# Designing a minibinder against an Alteromonas DUF6436 protein

How does a small protein grip a surface made largely of greasy side chains? This site on a DUF6436 domain-containing protein from Alteromonas is mostly helical and rich in leucine, methionine and aromatic rings. A binder must fit those shapes while accommodating the polar groups among them.

Target sequence: MPGWLKWALLSLWALSLLAGMLLYSQRQLTDFDPSLALSQAAASPTFDAAFVELLKDNGVKPGSIVHLQSDAGCYCNQLTAPHKRQLSARLGENYQLKQISLDASPALQNLITAFPAVAIVDKQGVLRYLGPYATGYGCFTGATLVDFIARAATATTSPGAIINAQATGCFCQT

Starting binder, 69 residues: PPPPPMVKKNLEIIEEYRNIAERALKKVEAAIKELGEPKKELEDIRDLLRDMILITDIMGEIYKAIFAP

Computed backbone of the complex, before any changes:
Amino acid sequence: MPGWLKWALLSLWALSLLAGMLLYSQRQLTDFDPSLALSQAAASPTFDAAFVELLKDNGVKPGSIVHLQSDAGCYCNQLTAPHKRQLSARLGENYQLKQISLDASPALQNLITAFPAVAIVDKQGVLRYLGPYATGYGCFTGATLVDFIARAATATTSPGAIINAQATGCFCQT
Amino acid sequence: PPPPPMVKKNLEIIEEYRNIAERALKKVEAAIKELGEPKKELEDIRDLLRDMILITDIMGEIYKAIFAP
């Protein structure tokens, strides 16, 4: 058997395995907002204030990193501890971490149907970001949105919160 | 908690590739033993199948390191 034929067959074997796994994995990525409930609510000019009021009803104060989760088992939720630490480090001592169970808040659960999710409420009580920590396979690879979220939270001016409802990734559903 | 269904299924796909190559290897090895003398074509196929199993195992370990640490 010529050496080039052996390597061609091995390459074909490996590539077919990789392609099958990638195609299957791409079909398993889910939308962050599959019902469009968040997207439709976010179109309202009063959404940012209304959402902050929901967060305040759950004990959120100005200057908070709000982790939104469900008690359902979720591998990506278990991996969020480094992301929380990174956000806290980037935003500094003026921000506190708050965890909210979506299971305990029907109003939040009606809007946020995928987890893990994060909301940033700045020191003036204004919503700066609402969405996932990572997209695609980022919860596995560590390629997260933490830098983007931190920049959105600390920008000098904000015309409104960044609502990352159009994301796809390895999310768990409530 | 268990790995996500995506990770579990991909590990099963890798294992099935390994099993396919391993079953074929066992048949080729039995054929070599039955003939009693080396035939280059059968030995080449045996060596290819061994390499296919090896690369499948390497891909599995890489996948587990990334997605199931």
């Amino acid at each position: 058997m010529p050496g080039w034929l052996k390597w061609a067959l091995l390459s074909l074997w490996a590539l077919s395995l990789l392609a099958g796994m990638l195609l299957y994995s791409q079909r398993q990525l889910t939308d962050f907002d599959p019902s469009l409930a968040l997207s439709q609510a976010a179109a309202s000019p009063t959404f940012d204030a209304a959402f902050v009021e929901l967060l305040k009803d759950n004990g959120v104060k100005p200057g908070s990193i709000v982790h939104l989760q469900s008690d359902a088992g979720c591998y990506c939720n278990q991996l969020t501890a480094p992301h929380k630490r990174q956000l806290s480090a980037r935003l500094g001592e003026n921000y506190q971490l708050k965890q909210i169970s979506l299971d305990a808040s029907p109003a939040l659960q009606n809007l946020i149907t995928a987890f893990p999710a994060v909301a940033i409420v700045d020191k003036q009580g204004v919503l700066r970001y609402l969405g996932p920590y990572a997209t695609g396979y980022g919860c596995f690879t560590g390629a997260t949105l933490v830098d983007f979220i931190a920049r959105a939270a600390t920008a000098t001016t904000s015309p409104g919160a960044i609502i990352n409802a159009q994301a796809t990734g390895c999310f768990c559903q409530t | 908690p268990p790995p996500p269904p995506m990770v579990k299924k991909n590990l099963e796909i890798i294992e099935e590739y390994r099993n396919i190559a391993e079953r074929a290897l066992k048949k080729v090895e039995a054929a070599i033993k039955e003939l009693g003398e080396p035939k280059k074509e059968l030995e080449d196929i045996r060596d290819l199948l061994r390499d296919m199993i090896l690369i499948t195992d390497i891909m599995g370990e890489i996948y587990k390191a990334i997605f199931a640490p």

All structures and binding outcomes here are computed, and none has been measured.

The binder has two helices. In the starting model, the first runs along target W13, L17, M21 and Y24, the second meets target L9, L10 and W13, and both ends lie near target F140. Every swap is in the binder. Each candidate is made from, and compared with, the current lead, which is initially the starting design.

## P4V

What does P4V do in the opening loop?

Prediction: The modelled interface is essentially unchanged, and the lead stays. Proline rests against target Y75 and F140, whereas valine finds no lasting partner, so that packing seems dispensable here.

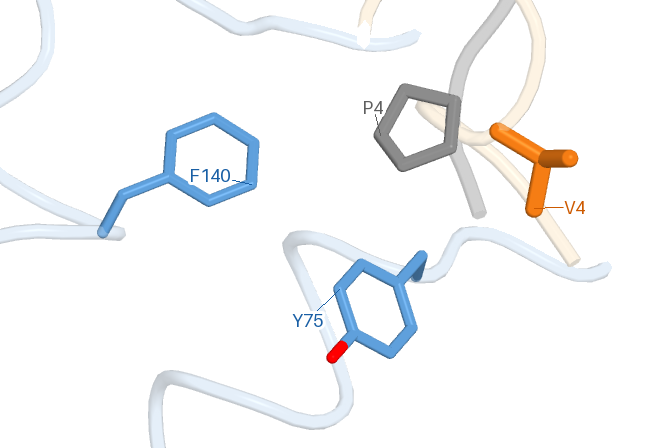
P4V near target Y75 and F140, with the old side chain gray, the new one orange and target residues blue. Dashes in these pictures mark polar contacts in a single prediction; the text goes by what most predictions agree on, which may be fewer bonds.

## N10H

How does N10H fare in the first helix?

Prediction: Predicted affinity holds level, so the swap is not kept. Like asparagine, histidine lies against target M21 and hydrogen-bonds to target S25. It also bonds to the backbone of target M21, and binder I13 settles against that residue, without evident benefit.

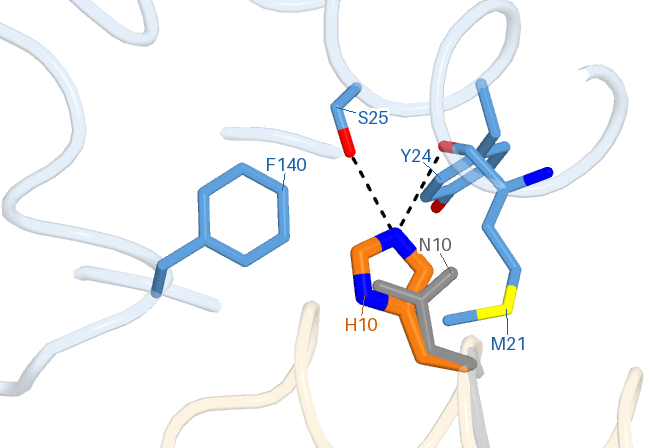
N10H with target M21, Y24, S25 and F140, the old binder overlaid on the new pose.

## M52R + I55L + F67M

What follows from M52R + I55L + F67M?

Prediction: The modelled interface deteriorates sharply, leaving no reliable pose. In the lead, binder M52 contacts target L10 and W13, binder I55 grazes target W13 and A14, and binder F67 meets target Y137 and F140. Arginine's charge plausibly suits that greasy patch poorly, but the swaps cannot be separated.

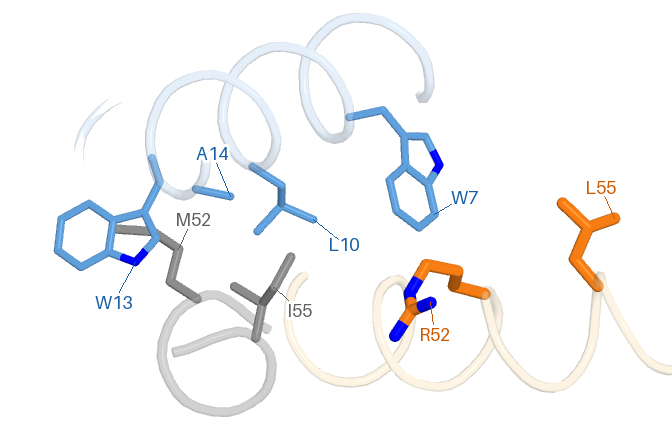
M52R and I55L overlaid on the earlier pose, with target W7, L10, W13 and A14.

## K9S

Does K9S, which shortens a first-helix side chain, matter?

Prediction: The modelled interaction is about as strong, and the lead stands. Serine retains lysine's contact with target Y24 and adds a hydrogen bond to it. Binder V7 loses target F140 and binder I14 loses target L17, perhaps offsetting that bond.

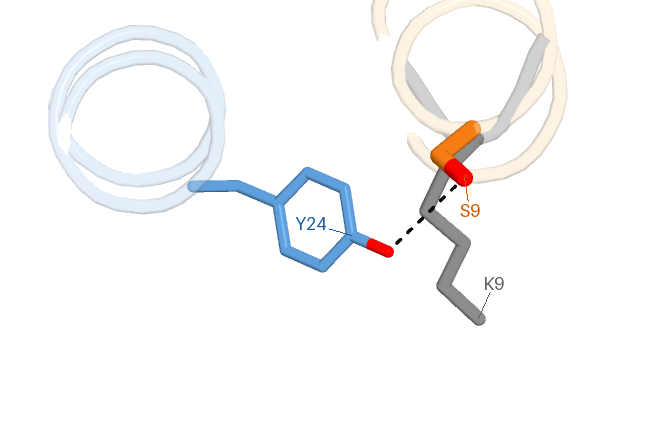
K9S beside target Y24.

## P4E + I14L + D44N

How does P4E + I14L + D44N compare?

Prediction: Predicted affinity is far lower, with no trustworthy placement. The swaps put charge beside target Y75 and F140, reshape the side chain against target L17 and M21, and neutralize the aspartate bonded to the backbone of target M1. Any could contribute.

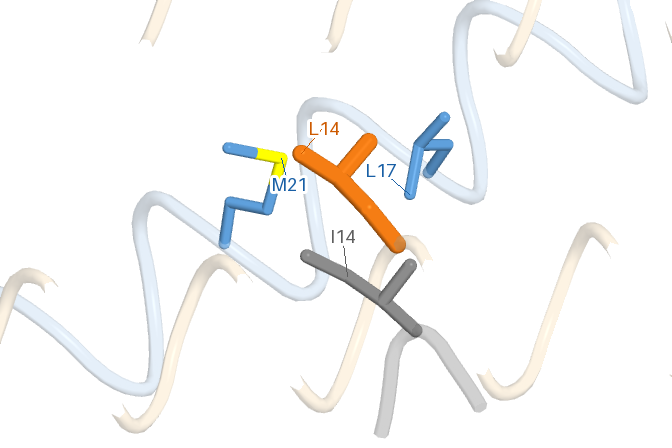
I14L beside target L17 and M21.

## P4S + I13M + A68L

What happens with P4S + I13M + A68L?

Prediction: The modelled interface improves, making this the current lead. Binder I13 only brushes target L17 and M21, while methionine lies against target M21 and Y24, plausibly because it is longer and more flexible. Serine preserves contact with target Y75 and F140, and binder residue 68 still just skims target Y75. Methionine is a tempting explanation, though untested alone.

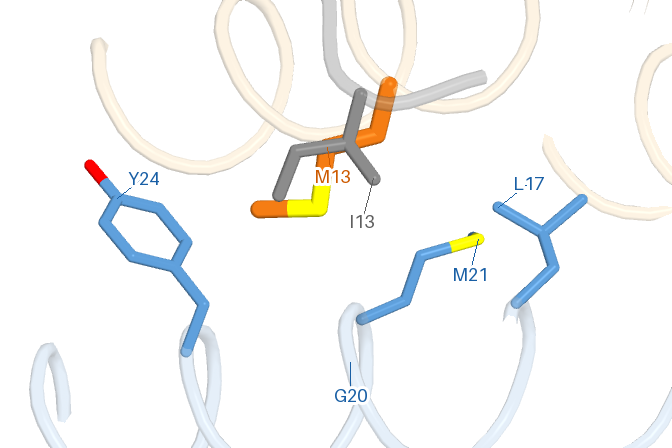
I13M among target L17, G20, M21 and Y24.

## I55V + T56A + Y63F

What comes of trimming the second helix with I55V + T56A + Y63F?

Prediction: The modelled interaction gets weaker, and all are discarded. Alanine lacks the hydroxyl through which threonine hydrogen-bonds to target W13, a possible cause. Binder residue 55 shifts from target A14 to L10, binder M59 also loses target A14, and phenylalanine maintains tyrosine's contact with target M21.

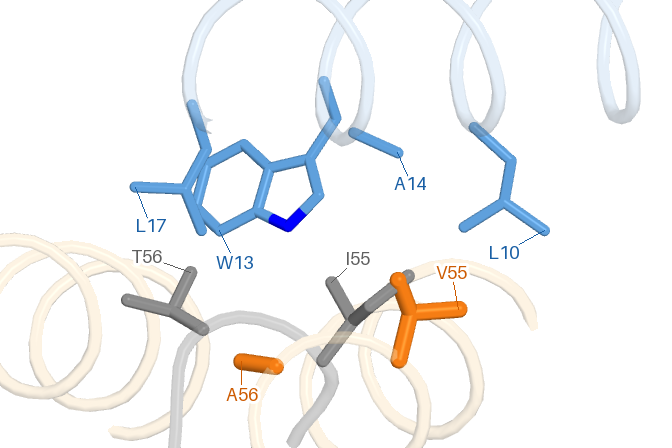
I55V and T56A with target L10, W13, A14 and L17.

## S4A + I45R + L48D

Where does S4A + I45R + L48D leave the design?

Prediction: Predicted affinity is much lower, and the model cannot settle on a pose. In the lead, binder S4 touches target Y75 and F140, binder I45 grazes target M1, and binder L48 nestles against target L9 and L10. Burying aspartate between leucines is probably costly, although the other swaps may share responsibility.

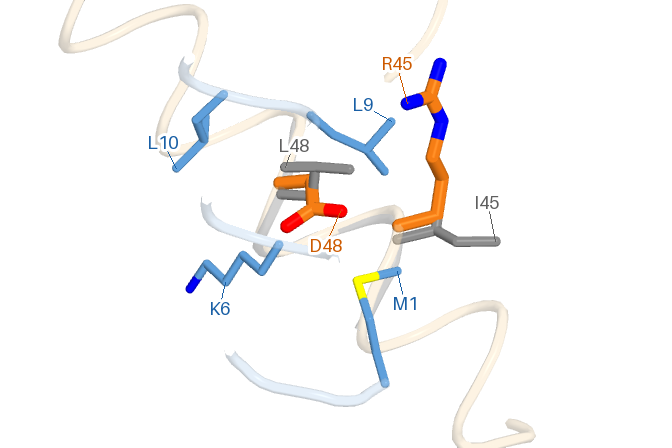
L48D and I45R overlaid on the earlier pose, with target M1, K6, L9 and L10.

## P69V

Does P69V, at the binder's tail end, make a difference?

Prediction: Predicted affinity barely moves, and the lead remains. Neither residue holds a steady target contact. Elsewhere, binder M6 picks up target Y24, apparently to little effect.

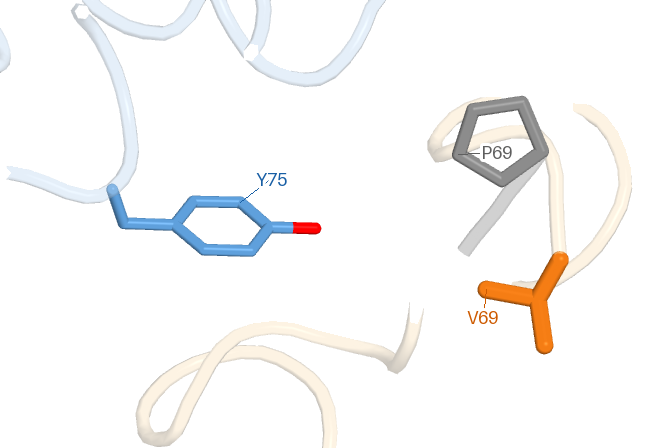
P69V with target Y75.

## E41D

And E41D, in the second helix?

Prediction: The modelled interface is much the same, so glutamate stays. Both acids carry the same charge and neither engages the target consistently, which fits the outcome.

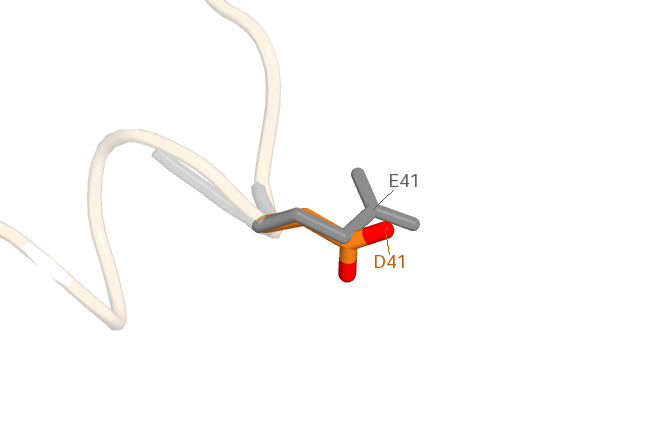
E41D, with no target residue near enough to draw.

## D44R + I45L + M52V

What does D44R + I45L + M52V bring?

Prediction: The modelled interaction gets far weaker, with no dependable pose. Arginine reverses the charge of the residue bonded to target M1, and leucine alters a marginal contact there. Valine may be too short to span target L10 and W13 as methionine does. No swap is isolated.

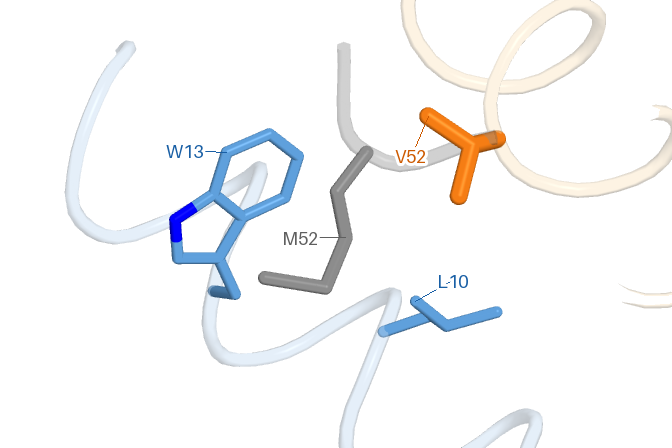
M52V beside target L10 and W13.

## P2L + N10W + Y63V

How does the binder respond to P2L + N10W + Y63V?

Prediction: Predicted affinity is lower, and the lead is retained. Tryptophan preserves asparagine's contacts with target M21 and S25 and adds a bond to the former's backbone. The leucine's backbone bonds to target Y75. However, valine scarcely reaches target M21, where tyrosine fits, binder M13 trades target Y24 for G20, and binder F67 loses target Y137 and F140. Lost packing may outweigh the new bonds.

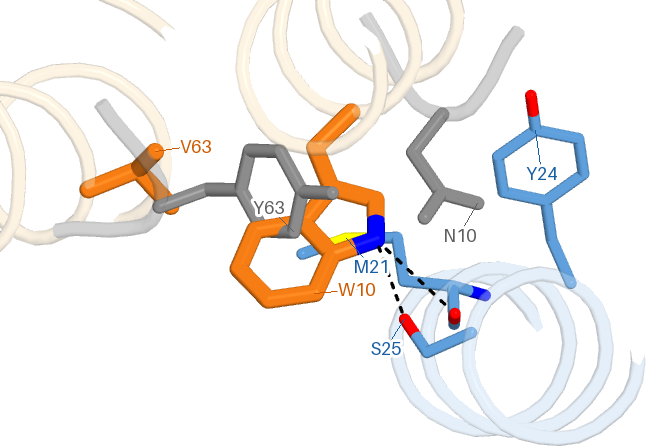
N10W and Y63V with target M21, Y24 and S25.

## N10G + A21M + L48D

What is the effect of N10G + A21M + L48D?

Prediction: The modelled interface deteriorates severely, and no convincing pose emerges. Glycine removes the side chain bonded to target S25 and can loosen a helix, while methionine may crowd target W13 where alanine fits. Aspartate again faces target L9 and L10, reinforcing suspicion without proving it responsible.

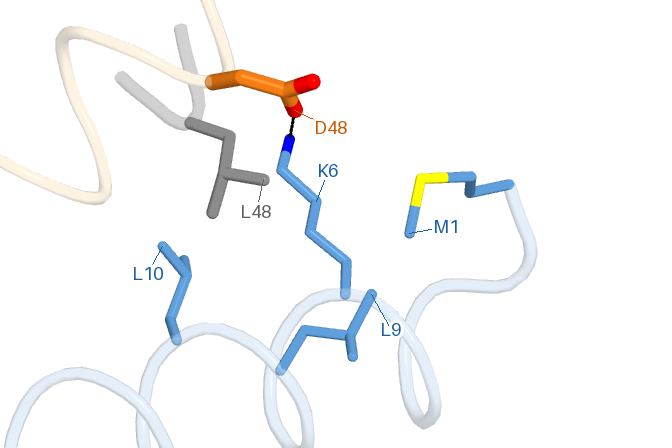
L48D with target M1, K6, L9 and L10.

## P5L + K9E + F67Y

How does P5L + K9E + F67Y turn out?

Prediction: The modelled interaction gets weaker, so the lead stands. Binder residue 5 stays peripheral, and glutamate touches target Y24 as lysine does. Tyrosine loses phenylalanine's hold on target Y137 and F140, perhaps because its hydroxyl is awkward to bury. Added packing by binder M13 and Y17 evidently does not compensate.

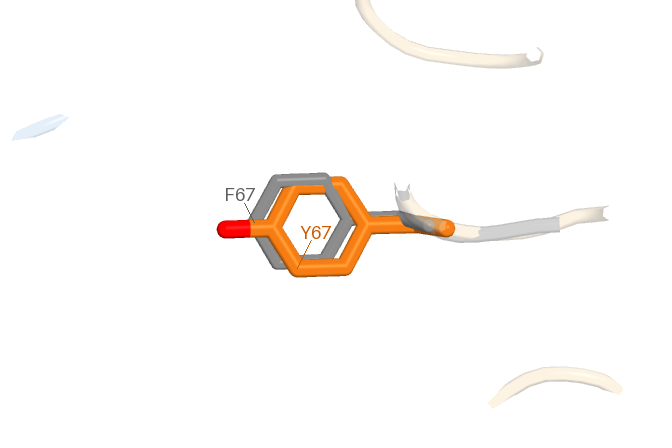
F67Y, the old binder overlaid on the new pose, with no target residue near enough to draw.

## K9R + Y17F + Y63I

What results from K9R + Y17F + Y63I?

Prediction: Predicted affinity is far lower, and none is kept. Phenylalanine still fits against target W13 and L17 but cannot make tyrosine's hydrogen bonds to target S16 and the backbone of target L17. Arginine and isoleucine retain target Y24 and M21 respectively, while binder F67 loses target Y137. The missing hydroxyl at binder position 17 is a plausible, unisolated cause.

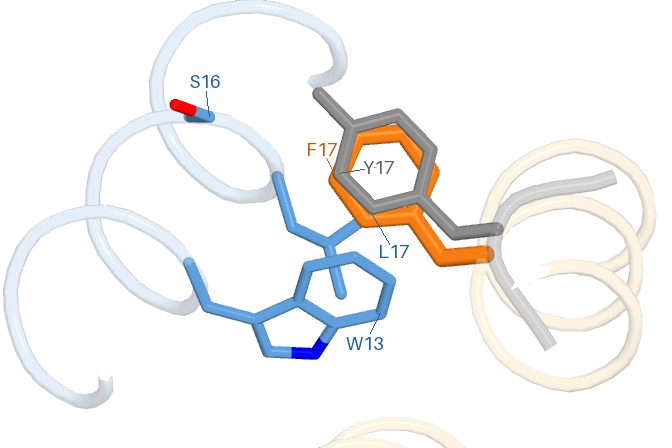
Y17F with target W13, S16 and L17.

## I14V + R50K + P69V

What about I14V + R50K + P69V?

Prediction: Predicted affinity is higher, and this becomes the current lead. Valine 14 of the binder keeps isoleucine's contacts with target L17 and M21, while binder positions 50 and 69 still lack steady partners. Binder M6 gains target Y24, and binder L68 gains target T141. P69V alone is neutral, suggesting that the other swaps or the combination matter, but the contacts do not say which.

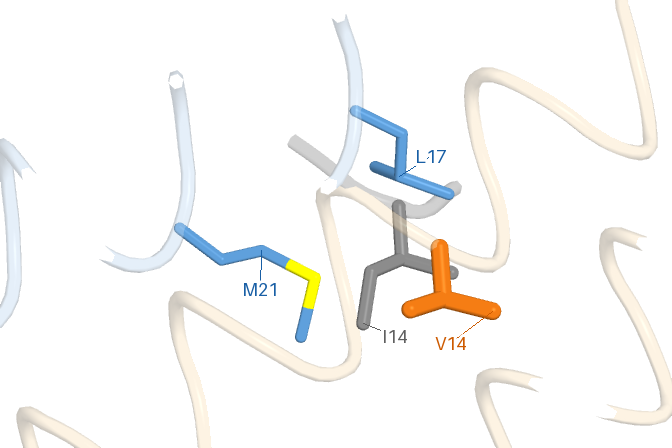
I14V beside target L17 and M21.

## V7Y

What does V7Y do early in the first helix?

Prediction: The modelled interface improves greatly, giving a new lead. Valine only grazes target F140, and tyrosine has no steady target contact. Elsewhere, binder P1 reaches target L79, binder Y17 packs against target S16, and binder L68 forms a backbone-to-backbone hydrogen bond with target F140. The single swap earns the credit, perhaps by repositioning the binder's ends, though its own contacts offer no explanation.

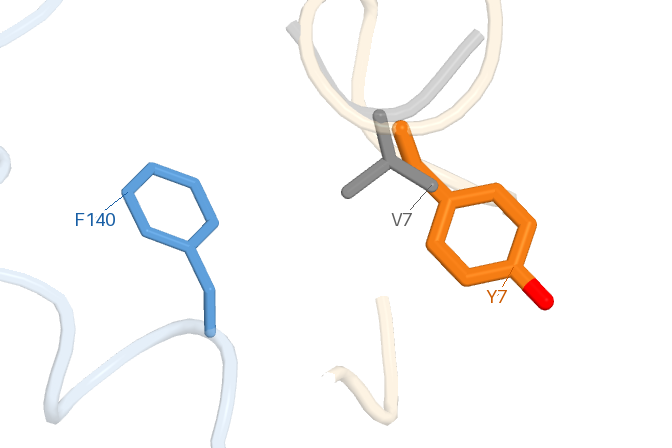
V7Y with target F140.

## S4V + M13H + L48A

How does S4V + M13H + L48A perform?

Prediction: The modelled interaction gets much weaker, without a credible pose, and the lead stays. Binder S4 sits against target Y75 and F140, though valine is tolerated there in the starting design. Histidine brings polarity to target G20, M21 and Y24, and alanine probably leaves a gap beside target L9 and L10. These two are the likelier suspects.

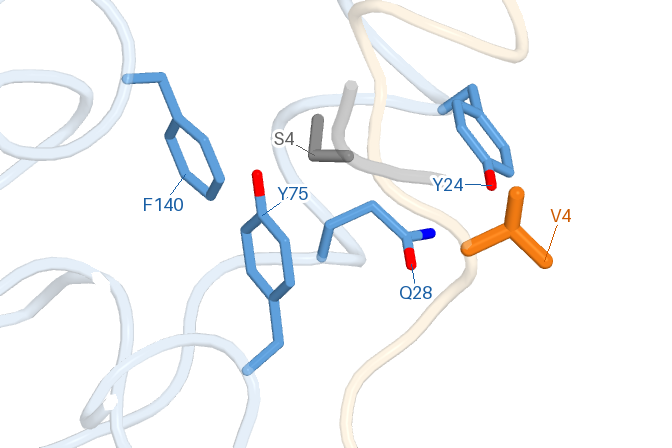
S4V overlaid on the earlier pose, with target Y24, Q28, Y75 and F140.

## The resulting design

The best design carries P4S + V7Y + I13M + I14V + R50K + A68L + P69V. Its predicted affinity is far higher than the starting design's, and its interface is modelled with confidence.

Final sequence: PPPSPMYKKNLEMVEEYRNIAERALKKVEAAIKELGEPKKELEDIRDLLKDMILITDIMGEIYKAIFLV

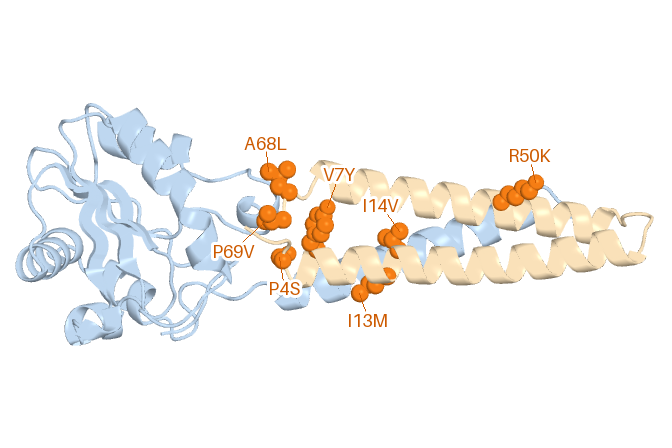
The whole final complex, target pale blue and binder pale orange, with side chains that differ from the start as orange spheres.

## What this target wants

The predictions favor nonpolar side chains along the target's first helix: binder L48 and M52 against target L9, L10 and W13, binder M59 against target A14, L17 and L18, and binder M13, V14 and Y63 around target M21. Among these, they favor well-placed hydroxyls, with binder Y17 bonding to target S16 and binder T56 to target W13. Binder D44 bonds to target M1, and asparagine or histidine at binder position 10 reaches target S25.

Around target Y137 and F140, the models favor binder M6 and F67, with the tail's backbone bonding to target F140. Tyrosine at binder position 7 has the clearest individual support, despite its apparently indirect role.

The predictions discourage charged or shortened side chains at binder positions 48 and 52, removing the hydroxyls at 17 and 56, and replacing Y63 or F67. These cautions come from combined swaps, so each remains an inference.